The only tryptophan in EspC, an excreted virulence factor from Nonomuraea, lies toward one end of a long, largely helical binding site. The starting design is a 71-residue minibinder that lays two helices along this surface. All structures here are computed, and every effect on binding is assessed from the modelled interface rather than measured.

Target sequence: MADLDIHLSALDRCRQAINKAAGQYEDTLRERNPGKQSYDEHGNLRNNRTPVNEEIFGDLPDSGLLAAAADNVWTTLAREMDQAYRKLDGTERGLSSVEENIRAAHRGTS

Starting binder sequence: SEPTADEIINLLEQLVKAFKELFDPNTSPKKAARALARMQSLIRRFRRTVEELVDAARRDAGDDGRRRRHQ

Predicted structure:
């Protein structure tokens, strides 16, 4: 009983900390990828940033390639950050379910 | 389980720090790459550590109904 209460309290501490961290991830991701968040056909978060204007690299043969490369870096980062957010959010929800299942099982065995 | 919970909370703090480094407009590409790799590693360790805490709680609660199997 006392050991179970300690473990449930530890799970609650972790769940609350995860929820806070996930909120910070979501807020930060929204700041850097503003606007309506949507996903492509592969489940990757779409890059909402305005495409880099190739003119900032001058009128050179490679300016379009450089602009595309910059856009691809951000697309990769946004995708990875969204995946991290989803793992945190999913873990918090999973812990909430585990806590409830443990409490229900304990009540049923008394 | 308190030490495991403390470890998870510390991992979350490190995850938030790595996340903020990726968003810092002054972060160099090399620093961003290291922060991304660290974030991925921390997430794997975080998920493993959470599973350990859950497993410990389940063993003490006897949620599979075999509380006294080991006597």

The target's tryptophan, Trp74, meets Phe23 at the end of the binder's first helix. At the opposite end of the site, target His7 contacts both the binder's N-terminus and its second helix. Each step makes substitutions in the current lead, the best binder so far.

## Step 1: positions 1, 39 and 60

With Ser1Tyr, Met39Phe and Asp60Thr together, predicted affinity is lower than for the starting design. Binder Ser1 and Asp60 originally touch target His7, while Met39 lies against target Glu80, Met81 and Ala84. The variant cannot be placed reliably, so its contacts are unknown, and no single substitution can be blamed.

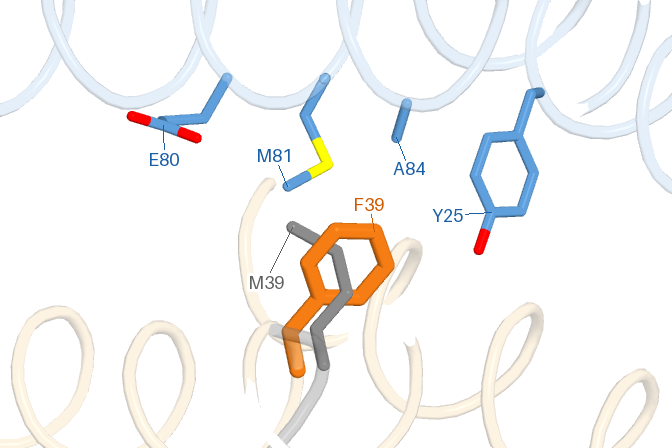
Met39Phe, with the old side chain in gray, the new one in orange and target Tyr25, Glu80, Met81 and Ala84 in blue. These views use one predicted model apiece and draw its polar contacts as dashes; some don't hold up in repeat predictions, and the text doesn't count them.

## Step 2: position 8

The Ile8Leu variant is predicted to bind more weakly. In the first helix, isoleucine rests against target Cys14. Leucine has the same volume but different branching, which may fit less well, although the modelled complex is too uncertain to show this.

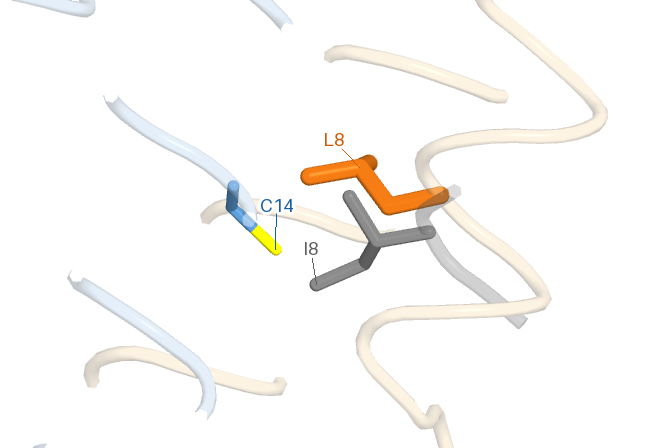
Ile8Leu beside target Cys14.

## Step 3: position 23

Phe23Leu leaves predicted affinity about the same and is not kept. Leucine retains contact with target Thr28, Arg32 and Met81, but loses Leu29, Trp74 and the backbone hydrogen bond to Arg32. A smaller hydrophobic side chain appears sufficient here.

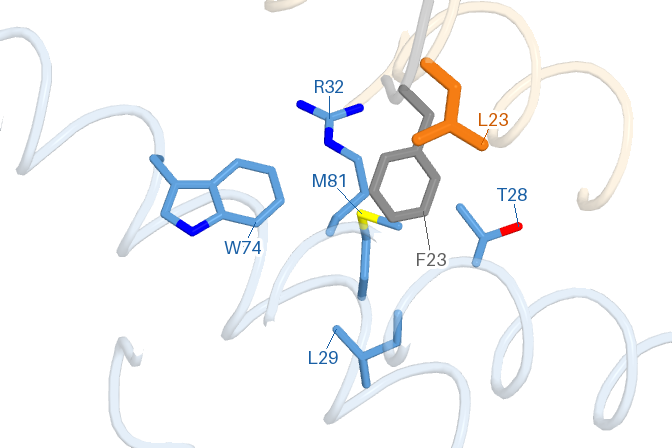
Phe23Leu among target Thr28, Leu29, Arg32, Trp74 and Met81.

## Step 4: position 16

Predicted affinity is essentially unchanged by Val16Ile. Valine, in the first helix, touches target Ala21 and Gln24, whereas isoleucine keeps only Ala21, and binder Leu22 loses target Met81. The extra carbon brings no evident benefit, and valine stays.

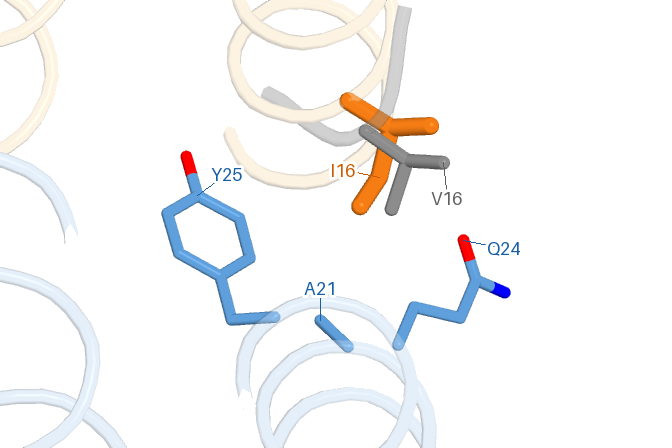
Val16Ile with target Ala21, Gln24 and Tyr25.

## Step 5: position 67

Arg67Gln makes no appreciable difference to predicted affinity. Neither side chain, late in the second helix, holds a lasting contact with the target, which probably explains why the charge is dispensable. The starting design remains the current lead.

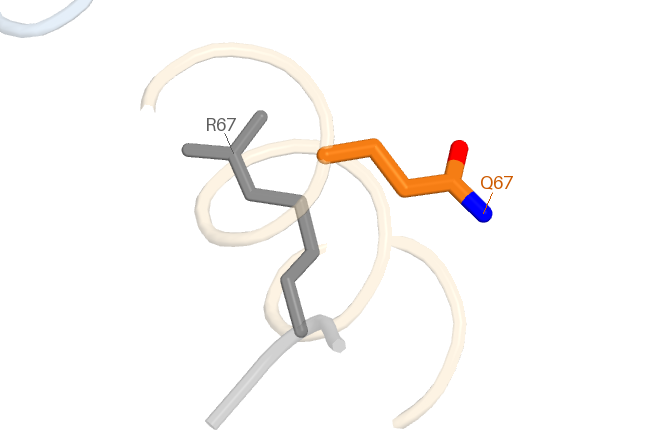
Arg67Gln, with the old binder superposed on the new pose and no target residue near enough to draw.

## Step 6: positions 30, 56 and 70

When Lys30Glu, Ala56Val and His70Asn are combined, predicted affinity increases, and all three enter the current lead. Within the binder's second helix, positions 30 and 70 have no stable target partner before or after. Ala56 only grazes target His7, whereas valine sits against it. Elsewhere, binder Leu22 and Ile43 lose target Met81 and Ala84, respectively. Better packing on the histidine is a plausible cause of the gain, but this step does not isolate it.

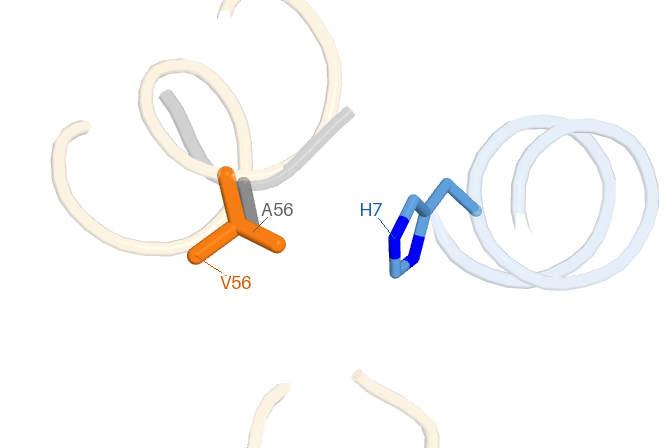
Ala56Val next to target His7.

## Step 7: positions 2, 19 and 50

A variant carrying Glu2Arg, Phe19Tyr and Val50Met is predicted to bind more weakly than the current lead. Binder Glu2 touches target Ile6 and forms a salt bridge with Arg13; arginine does neither. Binder Tyr19 keeps target Tyr25 and Thr28 but exchanges Gln24 for Met81, while Met50 keeps target Leu95 but exchanges Thr91 for Cys14. Binder Ser1 also leaves target His7, and Met39 leaves target Ala84. Repulsion between the arginines may contribute, but the effects cannot be separated.

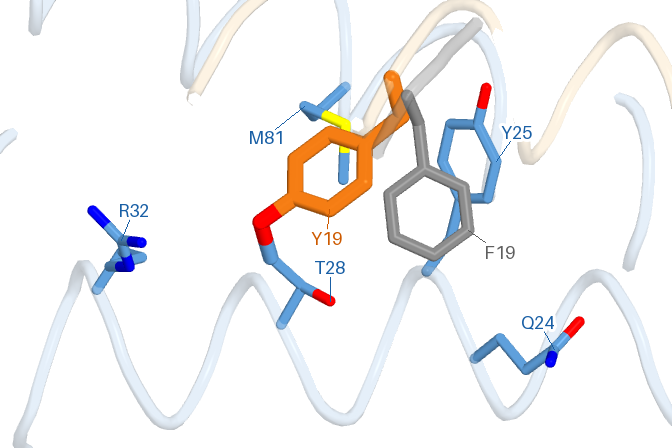
Phe19Tyr with target Gln24, Tyr25, Thr28, Arg32 and Met81.

## Step 8: position 2

Predicted affinity decreases with Glu2Tyr alone. Tyrosine lacks the charge that pairs the start of the first helix with target Arg13, and its ring may be awkward beside target Ile6. Both explanations are inferences, since the variant yields no dependable binding geometry.

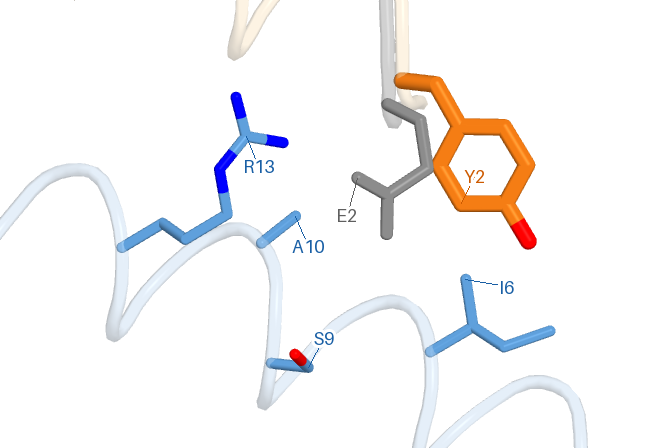
Glu2Tyr near target Ile6, Ser9, Ala10 and Arg13.

## Step 9: position 1

With Ser1Leu, predicted affinity is far lower. The binder's terminal serine touches target His7 and hydrogen-bonds to it, whereas the variant has no trustworthy placement. Leucine is larger and lacks a hydroxyl, so the result suggests a preference for a small polar residue, consistent with the tyrosine-containing variant of step 1.

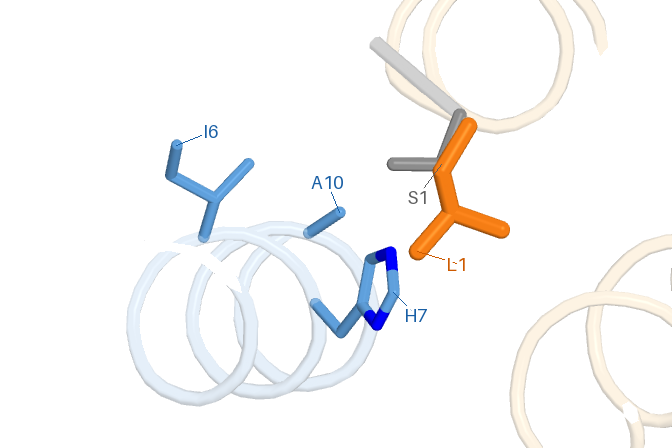
Ser1Leu with target Ile6, His7 and Ala10.

## Step 10: positions 9, 40 and 64

Ile9Val, Gln40Ala and Asp64Ile together give lower predicted affinity. Binder Ile9 leans on target Arg13, but the shorter valine only brushes Arg13 and Ala17. Alanine removes the hydrogen bond from binder Gln40 to target Glu80, and neighbouring Met39 loses target Glu80 and Ala84. Binder Ile64 gains contact with target Leu4, apparently without offsetting these losses, although the individual contributions are unresolved.

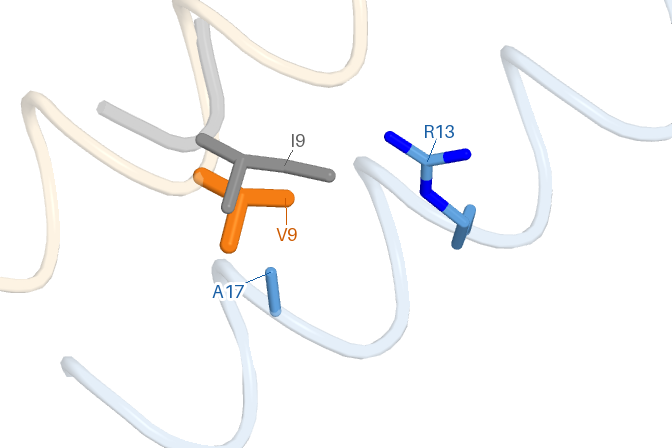
Ile9Val beside target Arg13 and Ala17.

## Step 11: position 56

The Val56His variant is predicted to bind more weakly. The new histidine makes only marginal contact with target His7, where valine fits closely, although binder Ile43 regains target Ala84. A flat, polar ring seems a poor replacement for the compact hydrophobic group.

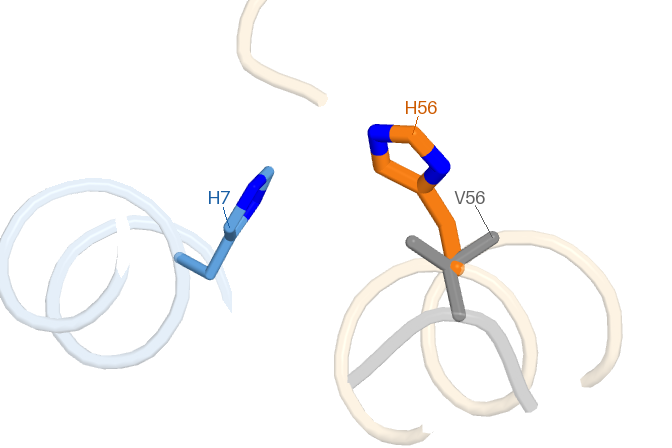
Val56His alongside target His7.

## Step 12: position 2

Glu2Gln leaves predicted affinity about level and is not adopted. The salt bridge to target Arg13 becomes a hydrogen bond, and glutamine also bonds to the backbone of target Ile6 and touches Ala10. Binder Leu22 and Ile43 regain target Met81 and Ala84, while Met39 loses target Tyr25. Taken with steps 7 and 8, this suggests that suitable hydrogen bonds can stand in for the negative charge.

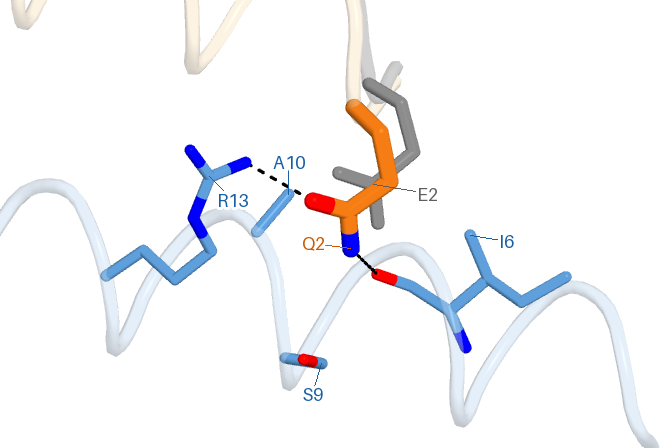
Glu2Gln with target Ile6, Ser9, Ala10 and Arg13.

## Step 13: position 64

With Asp64Glu, predicted affinity is similar to that of the current lead, which is retained. Both acids, near the end of the second helix, merely skim target His106, so the added length creates no new interaction.

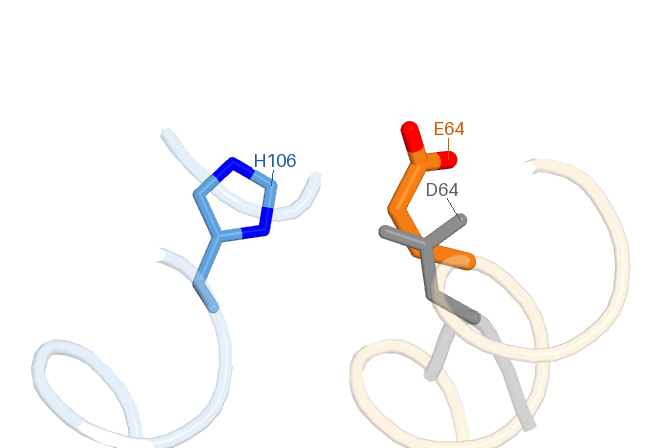
Asp64Glu near target His106.

## Step 14: position 51

The Glu51Asp variant is predicted to bind more tightly and becomes the current lead. The substitution shortens a side chain in the second helix while preserving its charge. Neither residue engages the target consistently at this stage, so the contacts do not explain the gain.

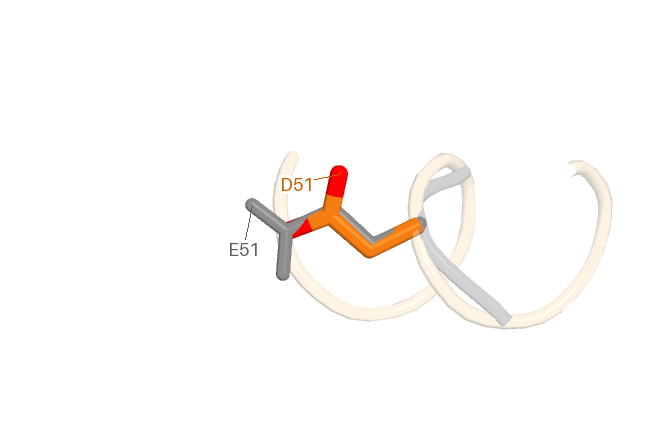
Glu51Asp, with no target residue near enough to draw.

## Step 15: position 23

Phe23Leu, now made in the updated lead, again leaves predicted affinity about the same. This time leucine preserves the phenylalanine's contacts with target Thr28, Arg32, Trp74 and Met81, along with the backbone hydrogen bond to Arg32. Phenylalanine stays, although its aromatic ring appears inessential.

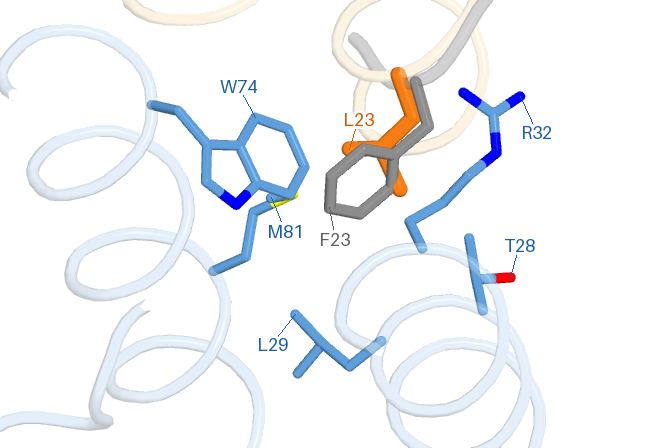
Phe23Leu with target Thr28, Leu29, Arg32, Trp74 and Met81.

## Step 16: position 56

Predicted affinity decreases with Val56Ser. The small, polar serine scarcely reaches target His7, much like alanine and histidine before it. Of the residues tried here, only valine sits firmly against the histidine, supporting the inference that its nonpolar branches help in this pose.

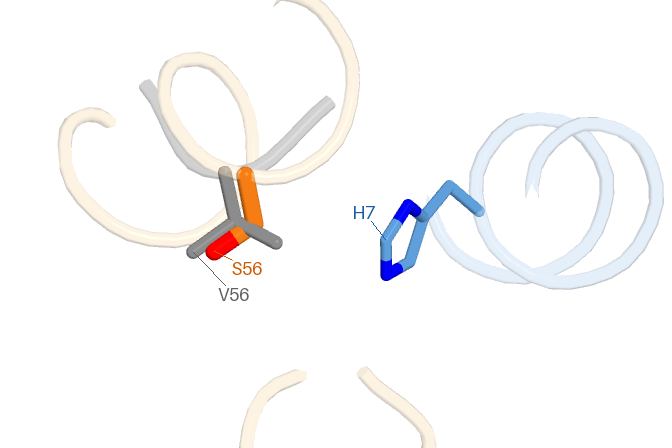
Val56Ser beside target His7.

## Step 17: position 60

With Asp60Val, predicted affinity is far higher, and the variant becomes the current lead. Valine gives up the aspartate's hydrogen bond to target His7 but still lies against that residue, and the binder shifts on the target. Binder Leu12 gains target Met81, Leu15 gains target Leu77, and Val16 gains target Tyr25. The backbone hydrogen bond from binder Leu15 to Tyr25 disappears, as do the contacts of Phe19 with target Met81 and Phe23 with target Trp74.

Removing a charge that lay near target Asp3 in the starting design may help, as may the repacking along the first helix. Threonine also removed that charge in step 1, but two accompanying substitutions obscure its effect.

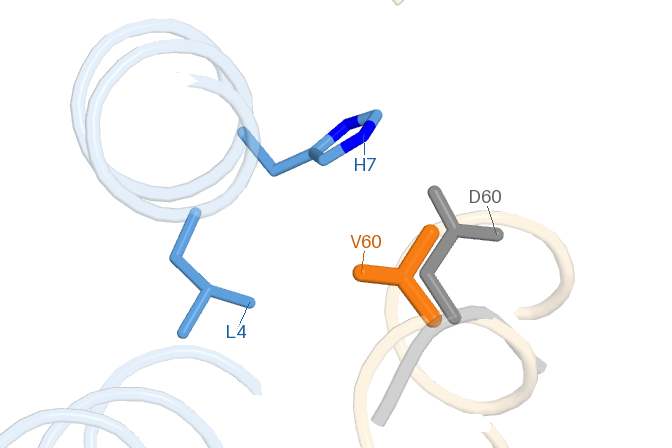
Asp60Val near target Leu4 and His7, with the old binder superposed on the new pose.

## Step 18: position 15

The Leu15Tyr variant is predicted to bind far more weakly. Tyrosine still touches target Leu77, and binder Leu12 gains target Ala21, but Phe19 loses target Leu77 and Phe46 loses target Met81. The larger, hydroxyl-bearing ring probably disturbs the hydrophobic packing of both binder helices.

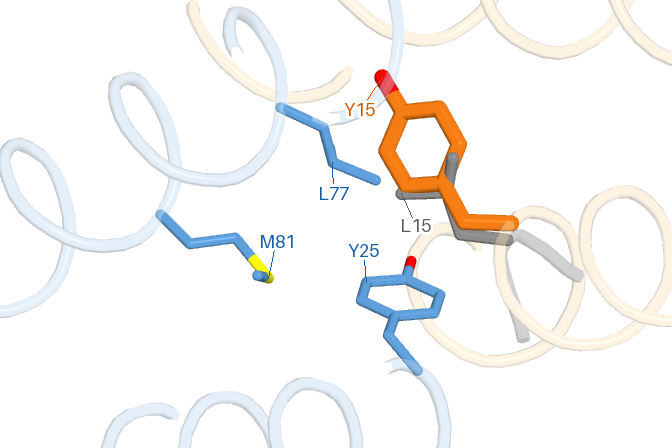
Leu15Tyr among target Tyr25, Leu77 and Met81.

## Step 19: position 64

Asp64Glu, repeated in the shifted pose, has little effect on predicted affinity and is not kept. Aspartate lightly brushes target Leu4, Val98 and Ile102, whereas glutamate settles against Val98 and Ile102. Binder Ala32 and Ala57 gain target Leu66 and Leu11, respectively, and binder Arg47 is no longer close to the like-charged target Lys87. These seemingly favourable changes do not account for the neutral outcome.

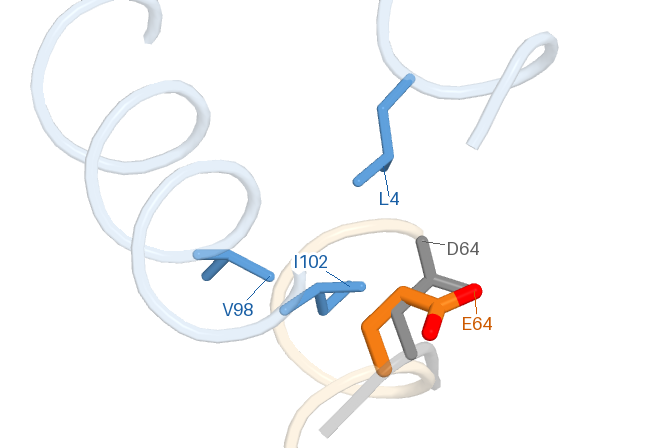
Asp64Glu with target Leu4, Val98 and Ile102.

## The final design

The best design is the lead from step 17, which carries Lys30Glu, Glu51Asp, Ala56Val, Asp60Val and His70Asn. Its predicted affinity is far higher than that of the starting design, and its interface is modelled with confidence.

Final binder sequence: SEPTADEIINLLEQLVKAFKELFDPNTSPEKAARALARMQSLIRRFRRTVDELVDVARRVAGDDGRRRRNQ

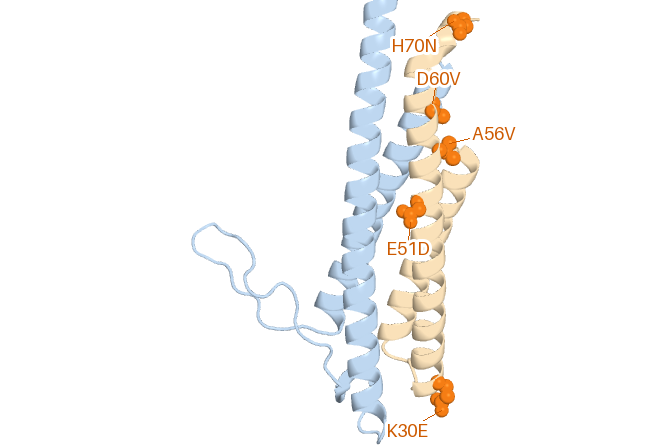
The final complex, with the target in pale blue, the binder in pale orange and the side chains that differ from the start as orange spheres.

Several contacts differ from those at the start. Binder Leu36, Met39 and Gln40 now meet target Val73 instead of Glu80, and binder Leu22, Thr27 and Ala32 gather around Phe57 in a target loop. Binder Asp51, which had no steady partner when introduced, forms a salt bridge with target Lys87. Binder Val56 is no longer among the principal contacts.

## What the target favours

The predictions favour a continuous hydrophobic face across both binder helices. In the first, Ile8, Leu12, Leu15, Val16, Phe19 and Phe23 cover a surface that includes target Cys14, Ile18, Tyr25, Leu29, Trp74 and Leu77. In the second, Leu36, Met39, Ile43, Phe46 and Val50 follow the target helix from Ala69 to Leu88, although none of these was changed alone. Isoleucine at binder position 16 and leucine at 23 are tolerated in the earlier pose, whereas leucine at 8 and especially tyrosine at 15 are best avoided.

Around target His7, the models favour a small polar serine at binder position 1 and a compact, nonpolar valine at 60. Valine is also preferred to histidine or serine at 56, at least before the pose shifts. Near target Arg13, which pairs with binder Asp6, position 2 accepts glutamate or glutamine. Bulky hydrophobic or aromatic residues at the binder's first two positions are disfavoured, and arginine at 2 is suspect, though tested only in combination. At binder position 51, opposite target Lys87 in the final model, the predictions favour aspartate over the longer glutamate.